# Minibinder variants against an Alteromonadales TIR domain-containing protein

The target is a TIR domain-containing protein from Alteromonadales.

Target sequence: MESVFISYSTDASKKAKSVSNYLSKLGVNSFVFEKNLEREVGNHQAQIRNEISNSNSIILILSVRSKDSPWVSHELGIALGLNKQIYVFKTSHNMTLPNYIDTLNLRVLNKLDELDNYYKKIGK

Starting binder sequence: SRLEMMQRNARLLKKVIRVLERDLAEARRRGDSKKRIRFLEFFVADNKEFYEMALQRIEEYKRELQ

All structures and outcomes here are computed rather than measured, with each effect drawn from a comparison of predicted interfaces.

Trial 1. Does F43N, in the binder's second helix, improve complementarity with the target? Prediction: No, binding becomes far worse. F43 lies against the target's P70, W71 and H74, whereas asparagine reaches only H74, and binder F50 also loses touch with target L82. A small polar amide probably cannot cover this cluster of rings as a phenyl group does. The starting design remains the parent sequence, the best so far and the basis for the next replacement.

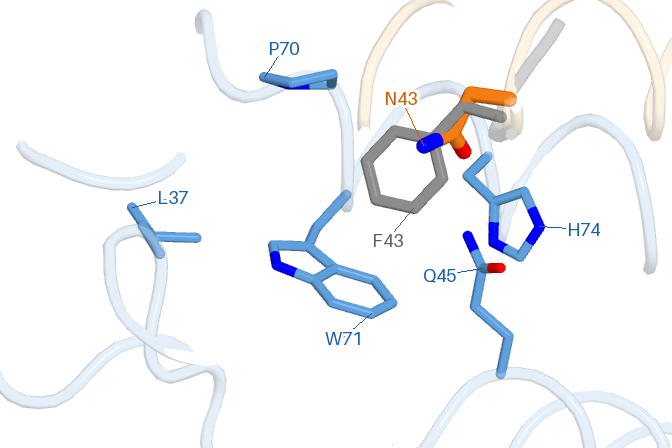
F43N beside target P70, W71 and H74, with the old side chain in gray, the new one in orange and target residues in blue. Here and below, any dashes link polar atoms that lie close in one sampled model; the description keeps to bonds found in a majority of the models.

Trial 2. How, does F39M in the second helix change binding? Prediction: It boosts binding. F39 rests on target V41, and methionine keeps that contact while also reaching target W71. Binder F42 now meets V41 as well. The flexible, nonpolar methionine may fit between the valine and the tryptophan more easily than a rigid ring. F39M is carried forward into the parent sequence.

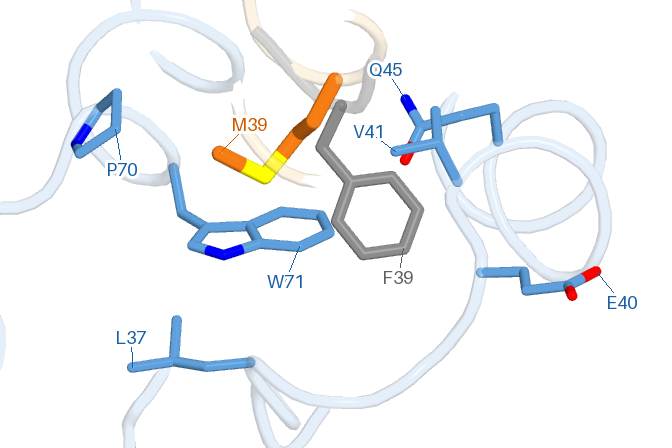
F39M with target E40, V41, P70 and W71.

Trial 3. Does M39V, at the same position, favour or disfavour binding? Prediction: It does neither. Valine gives up methionine's contacts with target V41 and W71 and sits against target E40 instead. Its shorter reach fits that change, although the contacts do not explain why the loss costs so little. The parent sequence keeps M39.

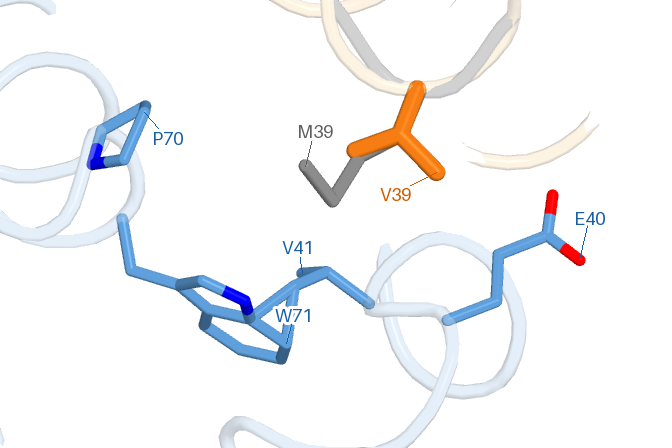
M39V among target E40, V41, P70 and W71.

Trial 4. Should I expect F42Y, in the second helix, to boost binding? Prediction: No, expect essentially no change. Tyrosine lies against target V41 and Q45 just as phenylalanine does. The shared ring seems to provide those contacts, while the added hydroxyl gains no hydrogen bond to the target. F42 stays.

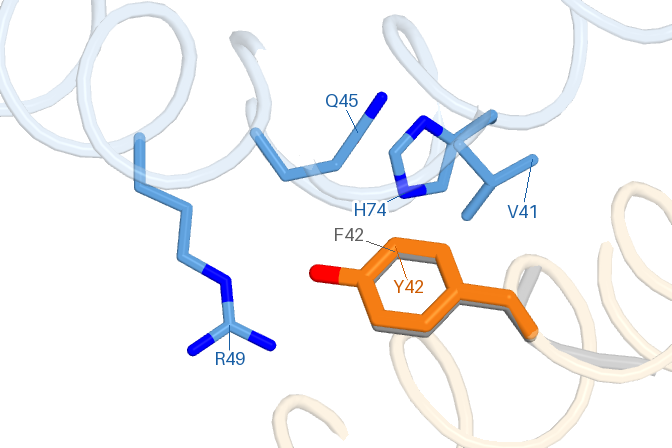
F42Y near target V41, Q45, R49 and H74.

Trial 5. Is F43Y tolerated without loss of affinity? Prediction: Yes, with affinity about unchanged. In the current parent sequence, F43 touches target V41, P70, W71 and H74, and tyrosine holds all but V41. Binder L20 also parts from target P70, and binder F42 from V41. Set beside F43N, this suggests that covering the target's ring cluster matters more than these surrounding contacts. The replacement is not kept.

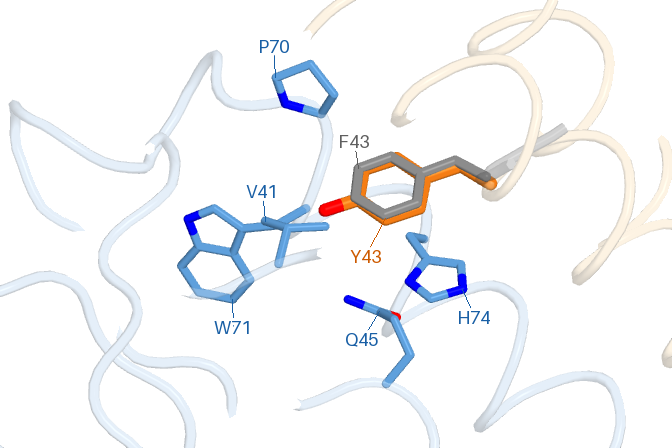
F43Y with target V41, P70, W71 and H74.

Trial 6. What does M6Y, in the binder's first helix, do to binding? Prediction: Nothing notable; binding holds steady. M6 only grazes target N83, and the larger tyrosine settles against it, while binder M5 loses its own contact there. Elsewhere, binder E49 gains a salt bridge to target R49. One neighbour may simply be standing in for another at N83, and the salt bridge brings no evident net benefit. The parent sequence retains M6.

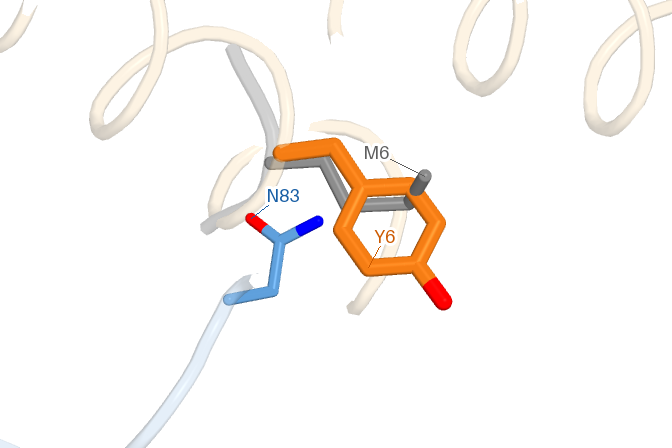
M6Y next to target N83.

Trial 7. Does L12N, in the first helix, improve complementarity at the interface? Prediction: Yes, binding improves. Asparagine preserves leucine's contacts with target L80 and L104 and adds a hydrogen bond to the L104 backbone. Binder K15 gains a hydrogen bond to the backbone of target T103 and leans on L104, while binder M39 reaches target P70. An amide of roughly leucine's size appears to suit a spot where nonpolar side chains lie beside an available backbone group. L12N joins F39M in the parent sequence.

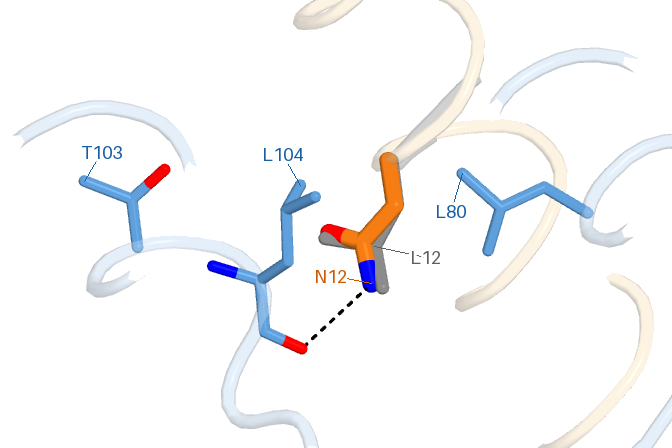
L12N alongside target L80, T103 and L104.

Trial 8. Briefly, how does R57F in the second helix change binding? Prediction: It leaves binding much as it is. Arginine only skims target G81 and L82, and phenylalanine is similarly distant from target G81 and N83. Binder N47 loses its contact with target G77. Position 57 seems too peripheral for the exchange of a charge for a ring to matter, and R57 stays.

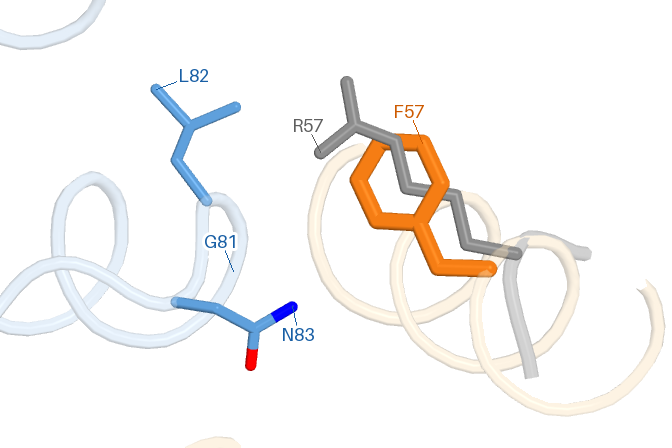
R57F near target G81, L82 and N83.

Trial 9. Is A54S, in the second helix, favourable or unfavourable for binding? Prediction: It is neither. Alanine and serine both just brush target G81, so the new hydroxyl appears to have little to engage. Binder N47 gains a hydrogen bond to the backbone of target H74, and binder M39 slips off target P70, with no clear net effect. The parent sequence is unchanged.

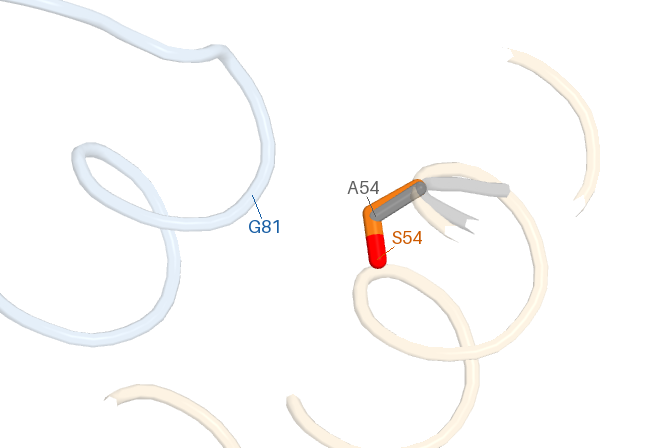
A54S beside target G81.

Trial 10. Should I expect a boost in binding from F43T? Prediction: No, expect a steep decline. Threonine still touches target W71 and H74 but loses phenylalanine's contacts with target V41 and P70. Since tyrosine gives up V41 harmlessly, the likelier cause is the loss of P70 and of broad nonpolar coverage, a shortcoming shared with asparagine. F43 is retained.

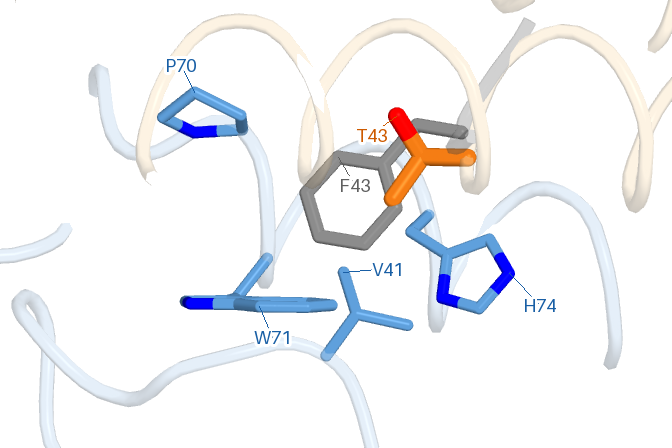
F43T among target V41, P70, W71 and H74.

Trial 11. Can the second helix accept R36A without losing affinity? Prediction: Yes, affinity stays about the same. Arginine makes only glancing contact with target P70, and alanine only glancing contact with target E40. The long, positively charged side chain apparently contributes little to this interface. With no gain from trimming it, the parent sequence keeps R36.

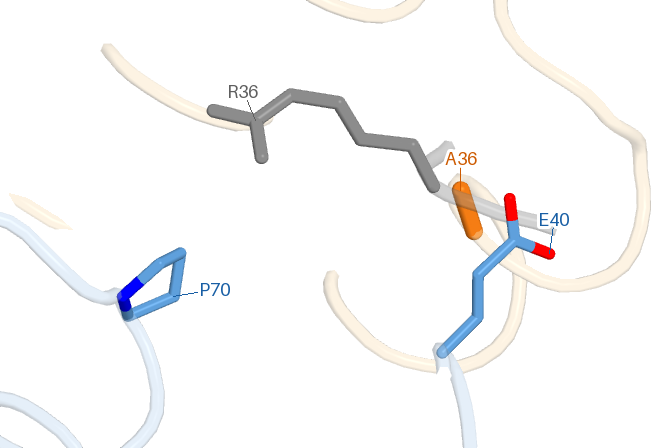
R36A with target E40 and P70.

Trial 12. What does N9Y, in the first helix, do to binding? Prediction: It weakens binding severely. N9 rests against target L80 and forms a hydrogen bond with target N83. The tyrosine variant cannot be placed reliably on the target, so its contacts are unknown. One possibility is that the bulky ring does not fit the space occupied by the small amide. N9 stays.

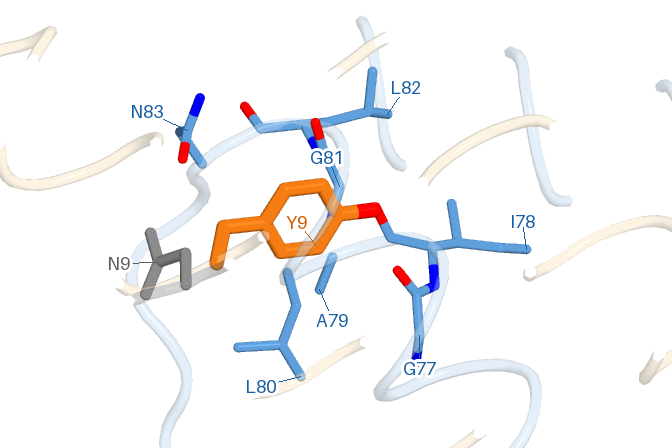
N9Y, with the variant laid onto the parent sequence's pose, near target L80, G81, L82 and N83.

Trial 13. Does L13R, in the first helix, make the two surfaces more complementary? Prediction: No, binding worsens greatly. Leucine sits over target G77. Arginine also touches G77, hydrogen bonds to its backbone and reaches target L80, but the binder shifts. Although binder V16 gains target Y100, binder N9 and N12 both leave L80, and N12 loses its hydrogen bond to the target's L104 backbone. Glycine lets helices approach closely, so a long charged side chain here probably displaces its neighbours. L13 is retained.

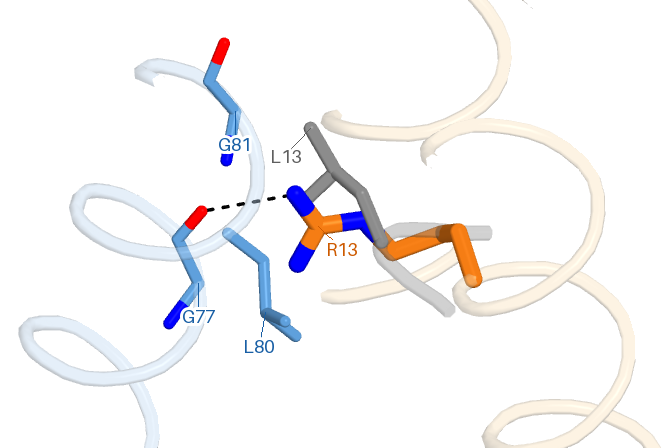
L13R facing target G77, L80 and G81.

Trial 14. How does M39V change binding now that the parent sequence contains N12? Prediction: It leaves binding about as it is. Methionine contacts target V41, P70 and W71, whereas valine scarcely reaches target E40. Binder F42 and F43 also lose V41, while binder N47 gains a hydrogen bond to the backbone of target H74. That bond might offer some compensation, but it does not account for the similar result in trial 3. M39 stays.

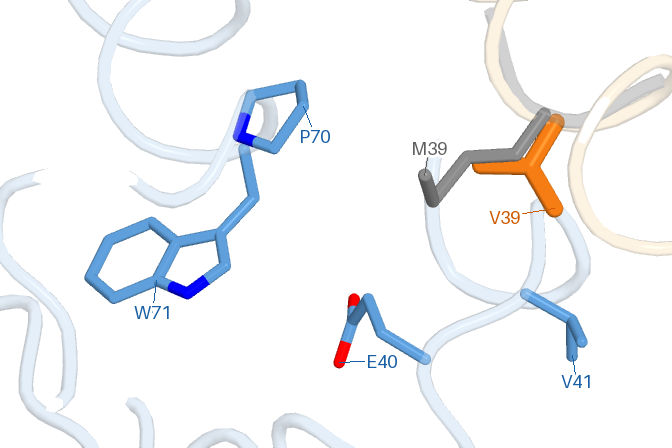
M39V in the binder containing N12, with target E40, V41, P70 and W71.

Trial 15. Does F43M favour or disfavour binding? Prediction: Neither to any clear degree. Methionine loses target V41 but still spans target P70, W71 and H74. Among the other binder residues, K35 gains V41, N47 hydrogen bonds to the H74 backbone, M39 loses P70 and F42 loses V41. Position 43 therefore seems to need a large, mostly nonpolar side chain, which need not be aromatic. The parent sequence keeps F43.

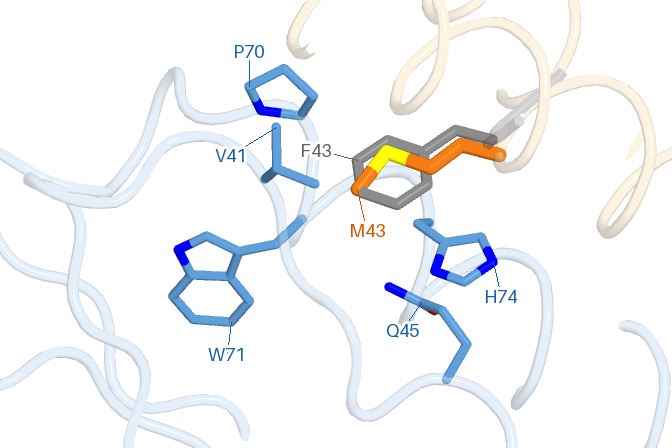
F43M beside target V41, P70, W71 and H74.

Trial 16. Should I expect N9H to boost binding? Prediction: No, expect a large decline. Histidine keeps asparagine's contact with target L80 and its hydrogen bond to target N83, and also lies against N83. Binder F50 gains target G81, while binder V16 loses target L104. These modest changes do not explain so large a drop, though the ring may be awkward to accommodate, as suspected for tyrosine. The replacement is dropped.

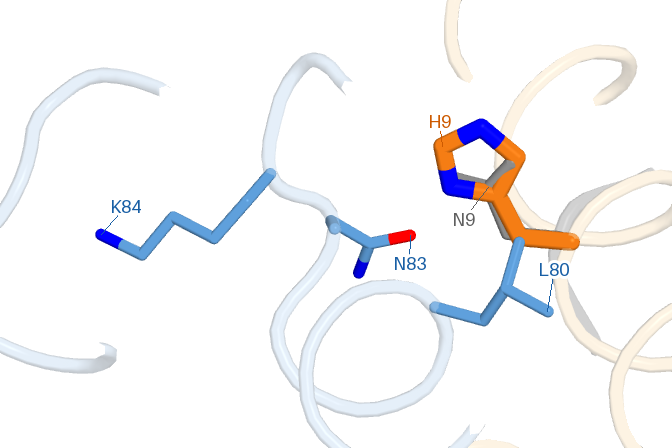
N9H with target L80, N83 and K84.

Trial 17. Is F42D tolerated without loss of affinity? Prediction: Yes, affinity is essentially unchanged. Phenylalanine lies on target V41 and Q45, whereas aspartate merely brushes Q45. Binder V16, F43 and N47 also lose their contacts with target L104, V41 and G77, respectively. Because both tyrosine and a small acid are accepted, the packing at position 42 appears dispensable. F42 remains in the parent sequence.

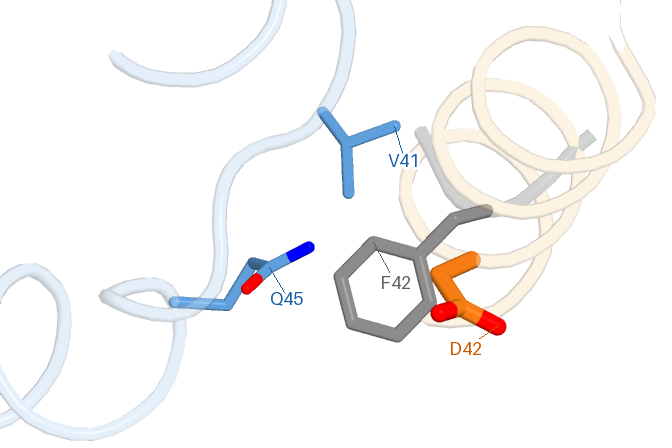
F42D next to target V41 and Q45.

Trial 18. What effect does M5Q, early in the first helix, have on binding? Prediction: Nothing notable; binding holds steady. Methionine rests against target N83, while the similarly sized but polar glutamine only skirts target N83 and Q85. As in trial 6, losing the M5 contact seems to cost little. The replacement is not carried forward.

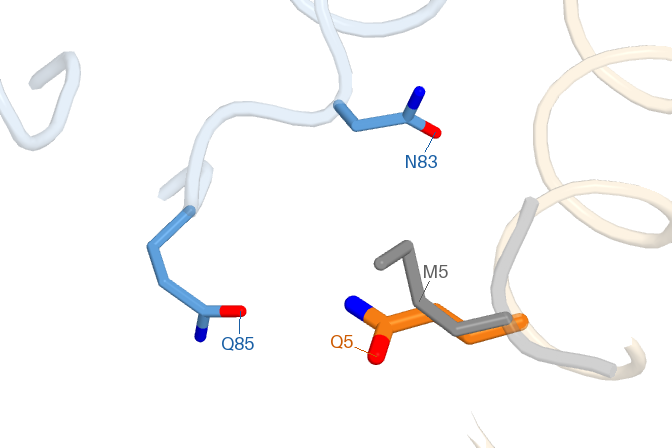
M5Q near target N83 and Q85.

Trial 19. Does N9V improve complementarity with the target? Prediction: No, binding worsens, though less than with tyrosine or histidine. Valine hardly reaches target L80 or N83, and its side chain cannot form asparagine's hydrogen bond. Binder N12 loses its hydrogen bond to the target's L104 backbone, and binder V16 and M39 lose target L104 and P70, respectively. New contacts from binder L13, K15 and F50 to target L80, T103 and G81, in that order, apparently fail to compensate. Position 9 seems to need both compactness and polarity, and N9 stays.

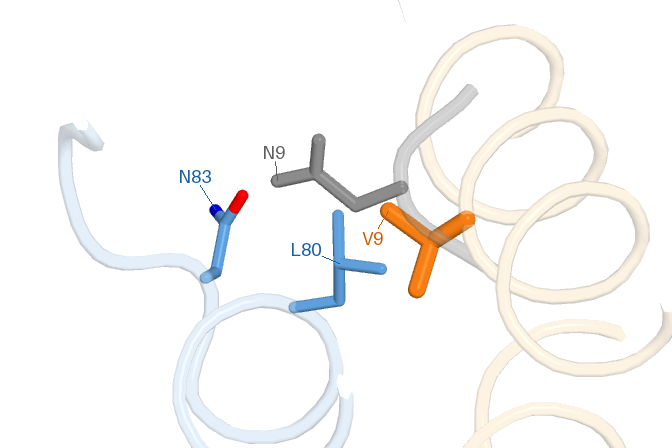
N9V alongside target L80 and N83.

The best design in the series carries F39M and L12N. It has a confidently modelled interface and is predicted to bind far better than the starting design.

Final binder sequence: SRLEMMQRNARNLKKVIRVLERDLAEARRRGDSKKRIRMLEFFVADNKEFYEMALQRIEEYKRELQ

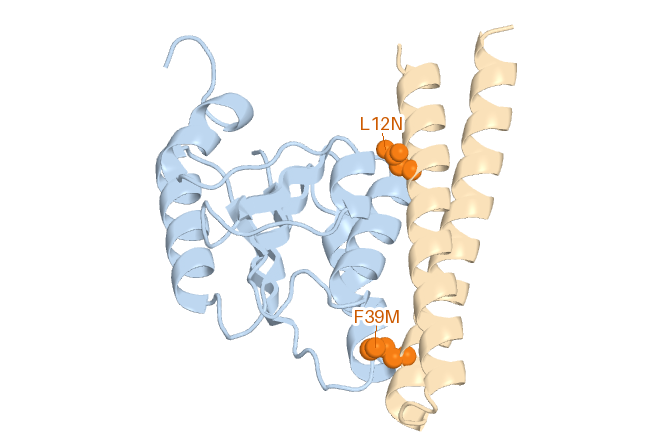
The whole final complex, with the target in pale blue, the binder in pale orange and the side chains from F39M and L12N as orange spheres.

What does this target want from a binder? On the first helix, the predictions favour compact amides at positions 9 and 12. Both lie against target L80, with binder N9 hydrogen bonding to target N83 and binder N12 to the backbone of target L104. Beside them, leucine at position 13 suits the close approach to target G77.

On the second helix, the predictions favour a large, mostly nonpolar side chain at position 43 that spans target P70, W71 and H74; phenylalanine, tyrosine and methionine all serve. At position 39, methionine is preferred to phenylalanine, and valine does about as well as methionine. Binder D46 and E49 form salt bridges with target R49, and binder F50 covers target R49, I78 and L82, although no trial tests these positions directly. Positions 5, 6, 36, 42, 54 and 57 accept the replacements tried with little predicted effect.

The predictions argue against small polar residues at position 43, rings or valine at position 9, and arginine at position 13, where a new hydrogen bond comes with a shifted binder and the loss of neighbouring contacts.